# Mutating a nanobody against a bacterial DUF861 protein

The target was a bacterial DUF861 domain-containing protein: MTNLLPHPAPCTATIDAFRPKATSITGNDQTEASVSLWEDADDSASTGIWECTPGRFTTFRENSTETCFILAGRVTLHSDNGEKHTFAAGDMFTLPMGWRGSWEVHETVRKVYFIAKGNSAA

The starting binder was a nanobody, numbered sequentially along its chain: EVKLVESGGGLVQPGGSLRLSCAASGFTFTNFFMGWYRQTPGKQRDLVADIYSGGFANYGDSVKGRFTISRDNTKNTVYLQMNSLKPEDTAVYYCAALHVDRPHLDYWGQGTQVTVSS

Predicted starting complex, target first:
């Protein structure tokens, strides 16, 4: 039997266990935390809540696509191709597979994310 | 059981070279980007280099041009070639596996000491 999985109140859900953001390029005082809300049994997709404190870190969507809905804070995404976009609460964006760049967090950002893996070409 | 086992550390003179290796087991290697971090006593860990499963690599500013990270996905091994070593490179070097999609799913080795002194 497959059941609906409700995820109430993501804006105010408790997140703890902040740890240094490993890919931060601005130093060890940038921290992140997350709560996994759902993961597919074969690790192909997931949904969760995430927070990250101010700083800049790198990200490469080598094998997955990520859609983010920003619940709080302010962040500028810098694509390696030179484009940049700033997002705040209420904004939503998708980082398609292959996207490479950095996140510049101006105010502690909270997001809901959905990540889905792509398959490697044979 | 997840294991990350570092090797190749040691004492070397300034200007010398070392090659670190990290053998990994117990997880799907290509689901993780691999990295080398270093730490001196009383300080936070610093990123030295990391590398994604397809070979894309990032380097800390202080090591760019001197260090090269590589990985062999068939042997579940990541390497760090360290050239032109300086006394400020002295630290414990940790191998890390960081899940590309799941925050906080990470594994760390016990570390290997690198000492650069005349």

Nothing was measured in a lab; structures and outcomes alike are computed predictions.

(1) F56Y added a hydroxyl to Phe56 in the binder's CDR2, whose ring rested against target Phe60 and Arg100. This design was predicted to bind about as well as its parent, the starting sequence, and was not carried forward. Tyr56 touched the same two residues, suggesting that the ring mattered and the hydroxyl was simply tolerated.

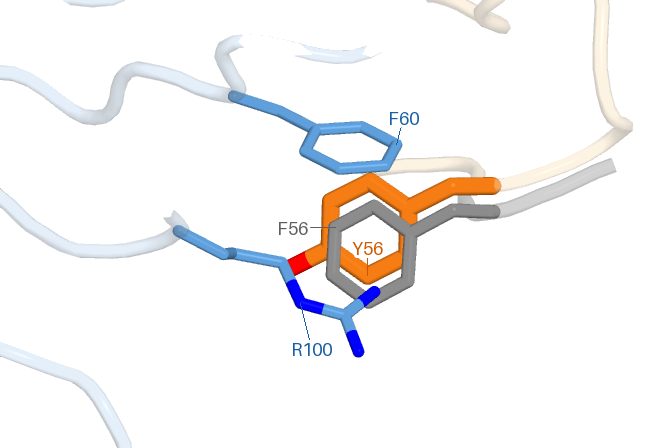
F56Y beside target Phe60 and Arg100, with the old side chain in gray, the new one in orange and target residues in blue. These views use one predicted model apiece and draw its polar contacts as dashes; some don't hold up in repeat predictions, and the text doesn't count them.

(2) G54Y put an aromatic ring on CDR2 Gly54, whose backbone hydrogen-bonded to target Glu62. Grafting it onto the parent loosened the predicted grip, so the parent stayed. The design could not be placed reliably on the target. Glycine takes little room and allows unusual backbone angles, and the loop may have needed either property.

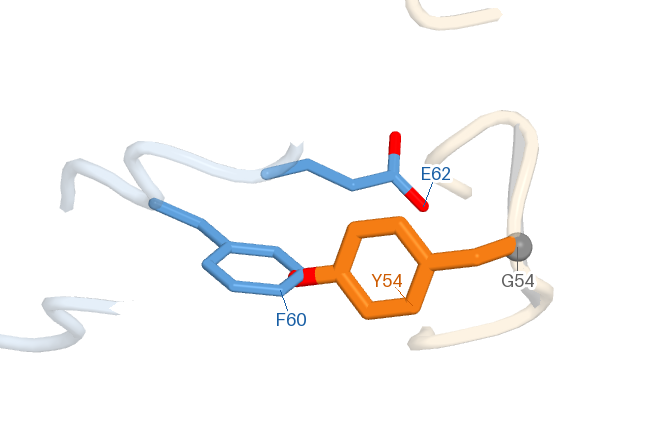
G54Y, laid onto the parent's pose, with target Phe60 and Glu62.

(3) Y52W/G54K/H99T changed two binder loops. In CDR2, Tyr52 lay against target Phe60 and Gly54 bonded to target Glu62; in CDR3, His99 only grazed target Asp43. The computed interface was likely worse than the parent's, and the design was dropped. Its new contacts were uncertain, and no single mutation could be blamed, although losing Gly54 was again a plausible contributor.

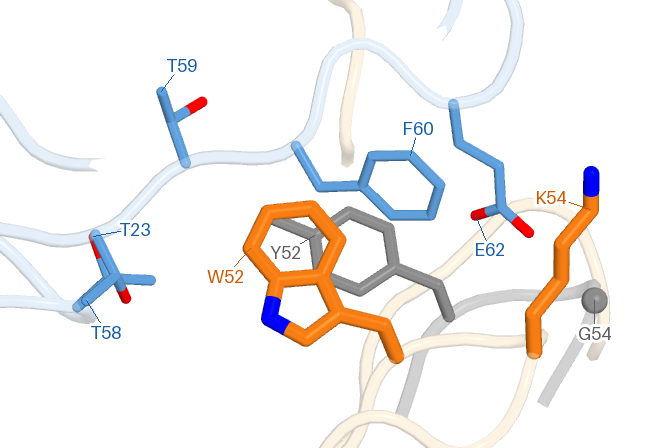
Y52W and G54K with target Thr23, Thr58, Thr59, Phe60 and Glu62.

(4) R102S shortened CDR3 Arg102, which formed salt bridges with target Glu39 and Asp43. The verdict was weaker predicted binding, and arginine stayed. No dependable pose emerged, but a small, neutral serine would be unlikely to replace a long, positive side chain spanning two carboxylates.

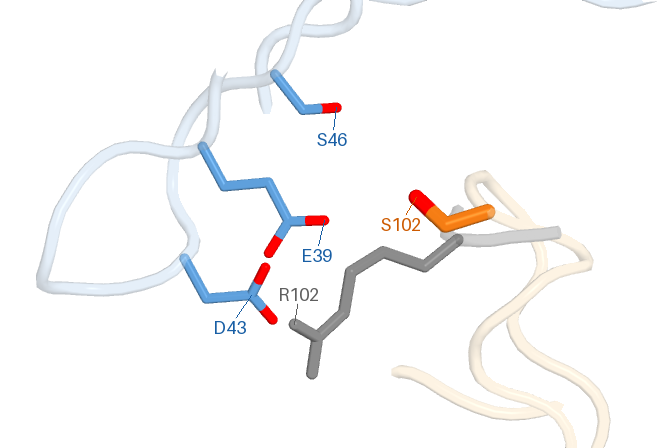
R102S with target Glu39, Asp43 and Ser46.

(5) D106E added one methylene to CDR3 Asp106, the salt-bridge partner of target Arg19. Here the mutation raised predicted binding, and the design became the parent. Glu106 leaned against Arg19 without the salt bridge and came close to the like charge of target Glu32. These contacts did not explain the gain, since both electrostatic changes would ordinarily look unfavorable.

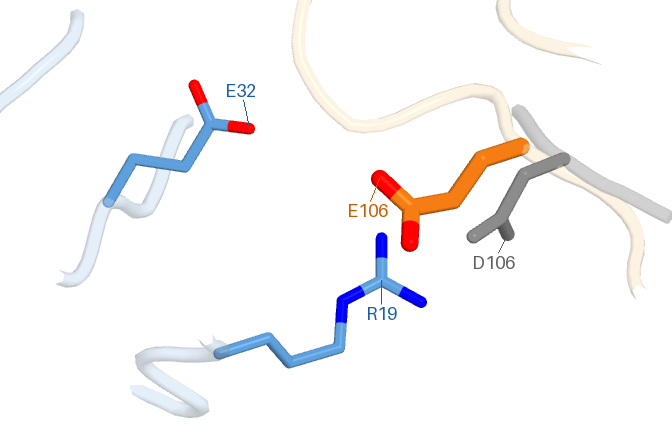
D106E with target Arg19 and Glu32.

(6) G54L placed a branched aliphatic side chain at binder Gly54, the site of a backbone hydrogen bond to target Glu62. This design was expected to bind less well than the parent and was set aside. Leu54 kept the bond and also packed against Glu62, but the binder's framework Tyr37 lost its packing against target Ala22. Bulk in CDR2 may therefore have disturbed the fit elsewhere, outweighing an added local contact.

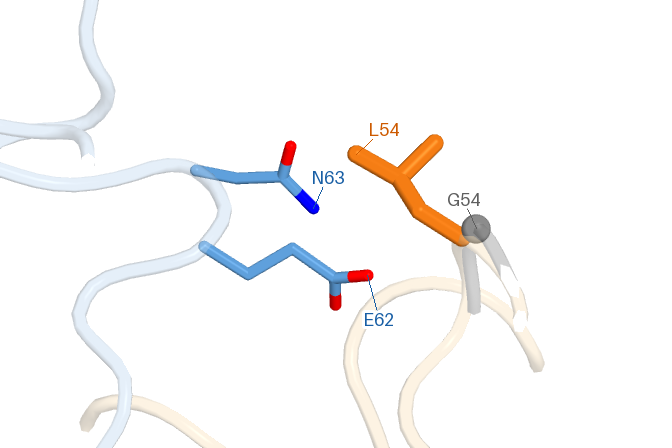
G54L with target Glu62 and Asn63.

(7) F56T exchanged the ring of binder Phe56, which met target Phe60 and Arg100, for a small polar side chain. Introducing it weakened the modelled hold on the target, and the parent was kept. Where Thr56 sat was uncertain. Because tyrosine had been tolerated, the likely requirement was a broad aromatic face, which suits both a phenyl ring and the flat end of an arginine.

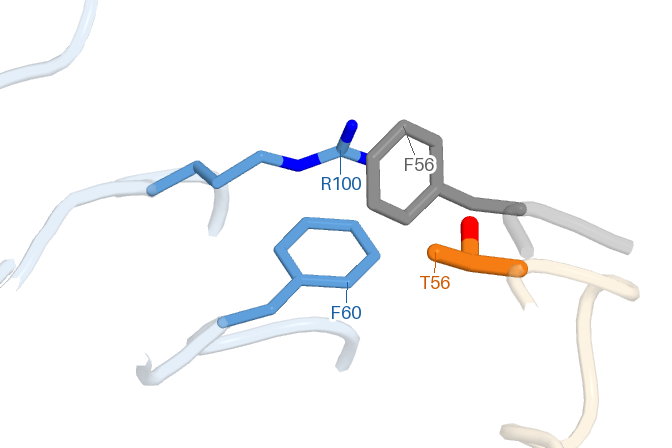
F56T with target Phe60 and Arg100.

(8) N31H/G54Q/R102A altered all three binder loops. In the parent, CDR1 Asn31 hydrogen-bonded to target Asp43 and Lys117, Gly54 bonded to target Glu62, and Arg102 paired with target Glu39 and Asp43. The predicted interface was far worse than the parent's, and the design was discarded. It had no trustworthy pose. Positions 54 and 102 had each been sensitive alone, so their costs may have combined; the effect of His31 remained unknown.

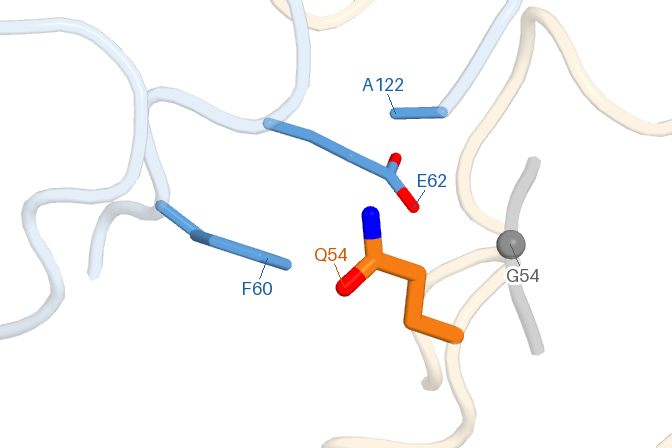
G54Q with target Phe60, Glu62 and Ala122.

(9) F56Y/P103Y/H104V joined a CDR2 mutation to two in CDR3. Binder Phe56 touched target Phe60 and Arg100, Pro103 sat against target Trp50, and His104 made a backbone hydrogen bond to target Arg19. The verdict was improved predicted binding, and all three mutations entered the parent. Tyr56 kept the same partners. Tyr103 packed against target Trp50, Lys111 and Tyr113 and hydrogen-bonded to target Glu66 and Lys111, while Val104 nestled against target Arg19, Glu32 and Ala33. Binder Asn31 lost its bond to target Lys117. As F56Y alone had been neutral, the gain probably came from broader CDR3 packing, though this design could not separate the two mutations there.

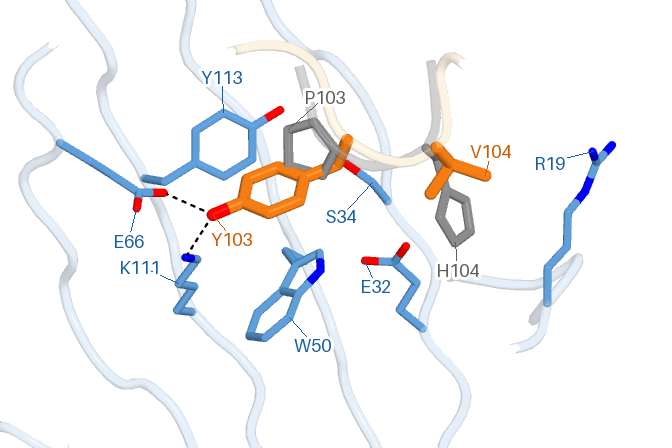
P103Y and H104V with target Arg19, Glu32, Trp50, Glu66, Lys111 and Tyr113.

(10) Y52K/Y56F/R102T replaced binder Tyr52, which bonded to the backbone of target Phe60 and lay against Phe60 and Glu62. It also removed the hydroxyl from binder Tyr56, beside target Phe60 and Arg100, and took Arg102 away from target Glu39 and Asp43. Here the mutations sharply lowered predicted binding, and none was kept. The pose was unresolved. Since either ring had served at position 56, the changes at 52 and 102 were the likelier causes.

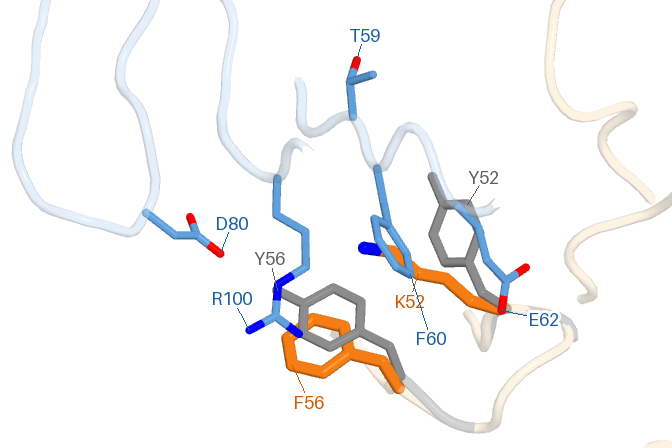
Y52K and Y56F, laid onto the parent's pose, with target Phe60, Glu62, Asp80 and Arg100.

(11) F33Y/H99R/Y103I changed CDR1 Phe33, which rested on target Thr23, and CDR3 His99, which now hydrogen-bonded to target Asp43. It also removed the binder's Tyr103 ring from among target Trp50, Glu66, Lys111 and Tyr113. This design was predicted to bind far less well, so the parent stood. No reliable contacts could be read from it. Isoleucine cannot make tyrosine's side-chain hydrogen bonds, but the larger residues at 33 and 99 could equally have been responsible.

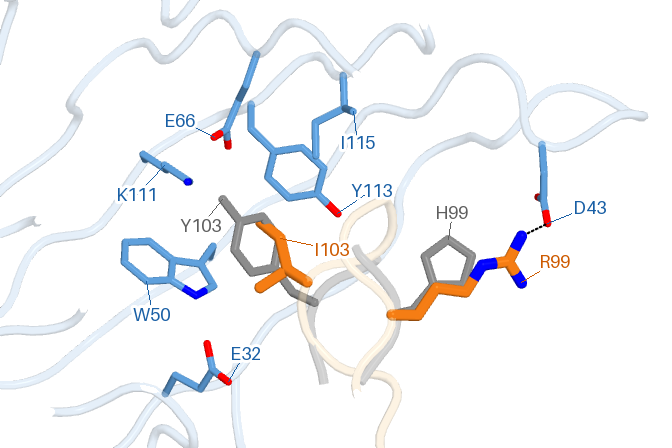
Y103I and H99R with target Asp43, Trp50, Glu66, Lys111 and Tyr113.

(12) Y52K/S53Y/R102K replaced binder Tyr52, next to target Phe60 and Glu62; Ser53, which bonded to that glutamate through both backbone and side chain; and Arg102, the partner of target Glu39 and Asp43. Grafting the set onto the parent greatly loosened the predicted grip, and it was dropped. The binder's placement was uncertain. Keeping a positive charge at 102 did not preserve the interface in this combination, but lysine there could not be judged apart from the CDR2 changes.

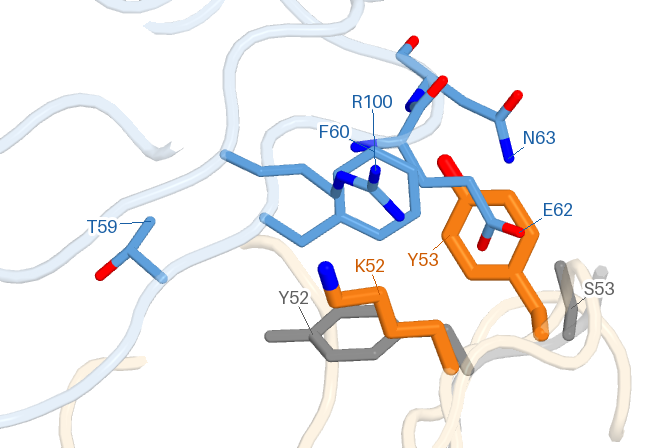
Y52K and S53Y, laid onto the parent's pose, with target Phe60, Glu62 and Asn63.

(13) R102Y substituted a neutral ring for the binder arginine that lay along target Glu39 and formed salt bridges with it and Asp43. The computed interface was likely poorer than the parent's, and Arg102 was retained. Tyr102 touched target Glu39, Asp43 and Ser46 and hydrogen-bonded to Asp43, while binder Val104 lost its packing against target Ala33. With both serine and tyrosine falling short, this acidic patch appeared to need a complementary charge more than bulk or a hydroxyl.

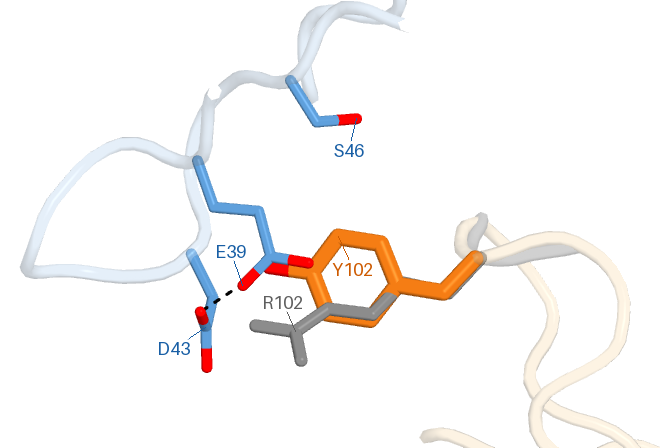
R102Y with target Glu39, Asp43 and Ser46.

(14) D101N removed the charge from CDR3 Asp101 while preserving its size. The aspartate formed salt bridges with target Arg61 and Lys117, bonded to target Ser64 and rested on target Ile115. The verdict was steady predicted binding, and the parent remained. Asn101 kept the Ser64 and Ile115 contacts and added a hydrogen bond to target Asn63, which may have offset the missing salt bridges.

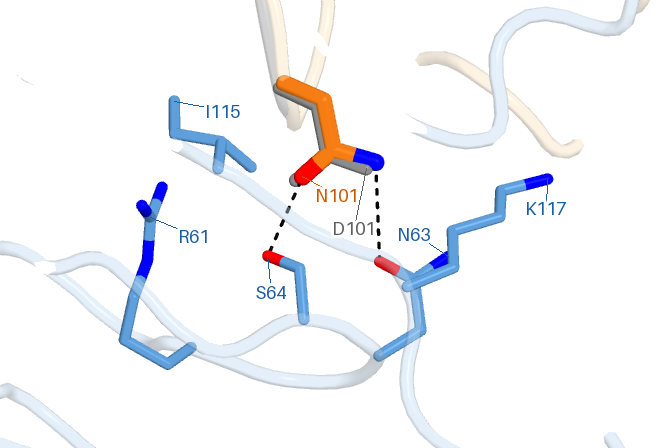
D101N with target Arg61, Asn63, Ser64, Ile115 and Lys117.

(15) F33L traded the ring of CDR1 Phe33, packed against target Thr23, for a smaller hydrophobic side chain. Here the mutation raised predicted binding by a large margin, and the design became the parent. Leu33 only brushed Thr23, so direct contacts did not account for the improvement. One possibility was that the ring had crowded this spot, and leucine let the rest of the interface settle.

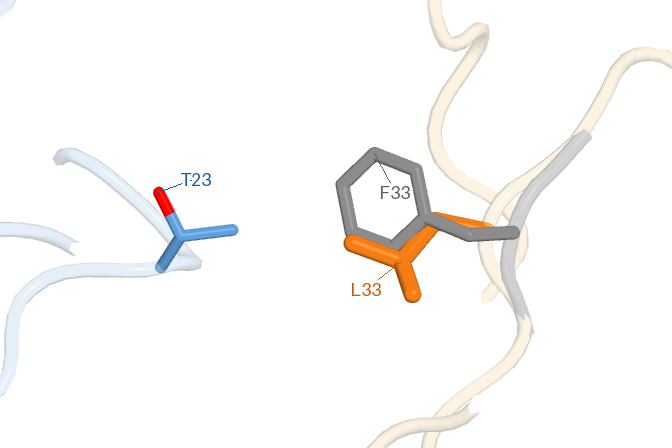
F33L with target Thr23.

(16) S53L/Y56F/Y103P removed the binder's Ser53 hydroxyl, which bonded to target Glu62, and restored two starting residues. In the parent, Tyr56 met target Phe60 and Arg100, and Tyr103 engaged target Trp50, Glu66, Lys111 and Tyr113. This design was expected to bind about as well as the parent and was not adopted. Leu53 kept the backbone bond to Glu62, and Phe56 kept both partners. Pro103 packed against target Trp50 and Tyr113 and made a backbone hydrogen bond to target Ser34. Tyr103 thus seemed dispensable in this setting, hinting that Val104 had contributed to the gain in design 9, although it was never tested alone.

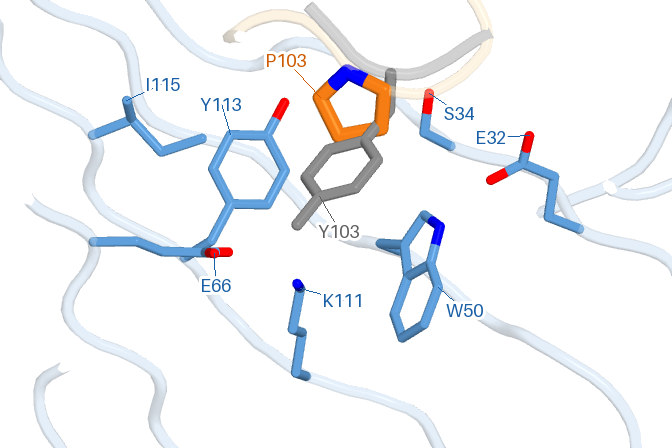
Y103P with target Ser34, Trp50, Glu66, Lys111 and Tyr113.

(17) D101Q put a longer, neutral side chain in place of binder Asp101, which paired with target Arg61, bonded to Ser64 and touched Ile115. Adding it to the parent severely weakened the modelled hold, and aspartate stayed. Gln101 made only glancing contact with target Lys117, and the binder shifted. Its Ser53 and Gly54 lost their backbone bonds to target Glu62, and its Leu98 left target Ala22. New contacts from binder Gln44, Leu47 and Tyr56 to target Asn28, Thr23 and Asp80, respectively, did not compensate. Because neutral asparagine had been tolerated, extra length was a likelier cause than lost charge.

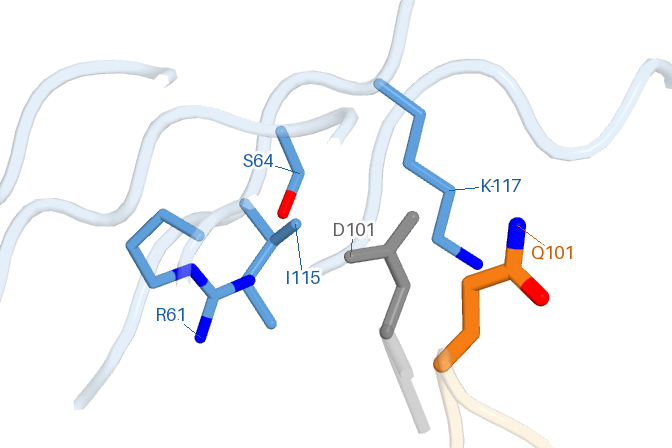
D101Q with target Arg61, Ser64, Ile115 and Lys117.

(18) N31D placed a negative charge at CDR1 Asn31, which in this parent scarcely reached target Lys117. Here the mutation kept predicted binding steady and was not carried forward. Asp31 formed a salt bridge with Lys117 but also approached target Asp43, so attraction and repulsion may have cancelled.

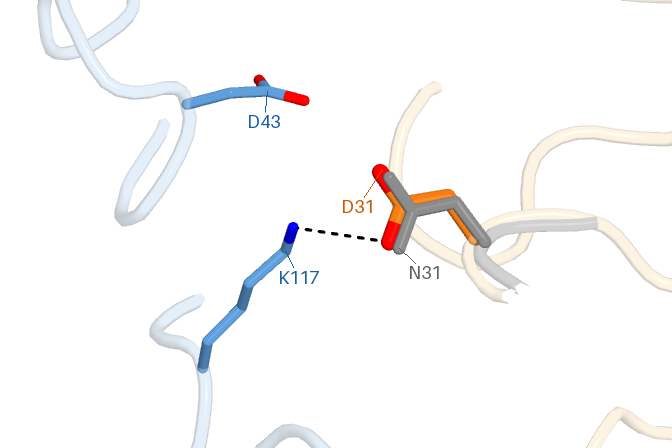
N31D with target Asp43 and Lys117.

The best design overall was design 15, carrying F33L/F56Y/P103Y/H104V/D106E. It was predicted to bind far better than the starting nanobody, and its interface was modelled with confidence.

Its sequence was: EVKLVESGGGLVQPGGSLRLSCAASGFTFTNFLMGWYRQTPGKQRDLVADIYSGGYANYGDSVKGRFTISRDNTKNTVYLQMNSLKPEDTAVYYCAALHVDRYVLEYWGQGTQVTVSS

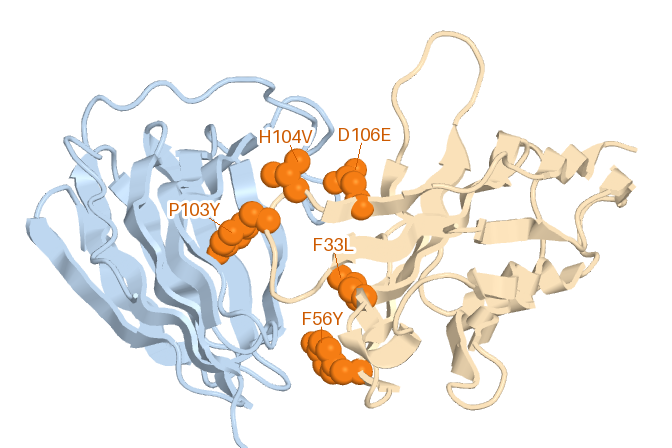
The whole final complex, with the target in pale blue, the binder in pale orange and the side chains that differ from the start as orange spheres.

The predictions favored a binder whose CDR3 matched the target in both charge and size. Arginine was preferred at 102, facing target Glu39 and Asp43. Position 101 suited a short polar residue, aspartate or asparagine, beside target Ser64 and Ile115. Either tyrosine or proline at 103 could cover target Trp50 when valine occupied 104, and glutamate outperformed aspartate at 106 for reasons the contacts did not reveal.

In CDR2, the predictions favored glycine at 54, backbone hydrogen bonds from 53 and 54 to target Glu62, and phenylalanine or tyrosine at 56 against target Phe60 and Arg100. Binder Tyr52 also looked worth keeping, though it was only changed alongside other residues. In CDR1, leucine was strongly preferred to phenylalanine at 33, near target Thr23. The unmutated binder residues Tyr37 and Leu98 supported the interface at target Ala22, as did Gln44 and Arg45 at target Asn28.

The changes to avoid, by these predictions, were a bulky side chain at 54, loss of the ring at 56, extra length at 101 and a neutral residue at 102.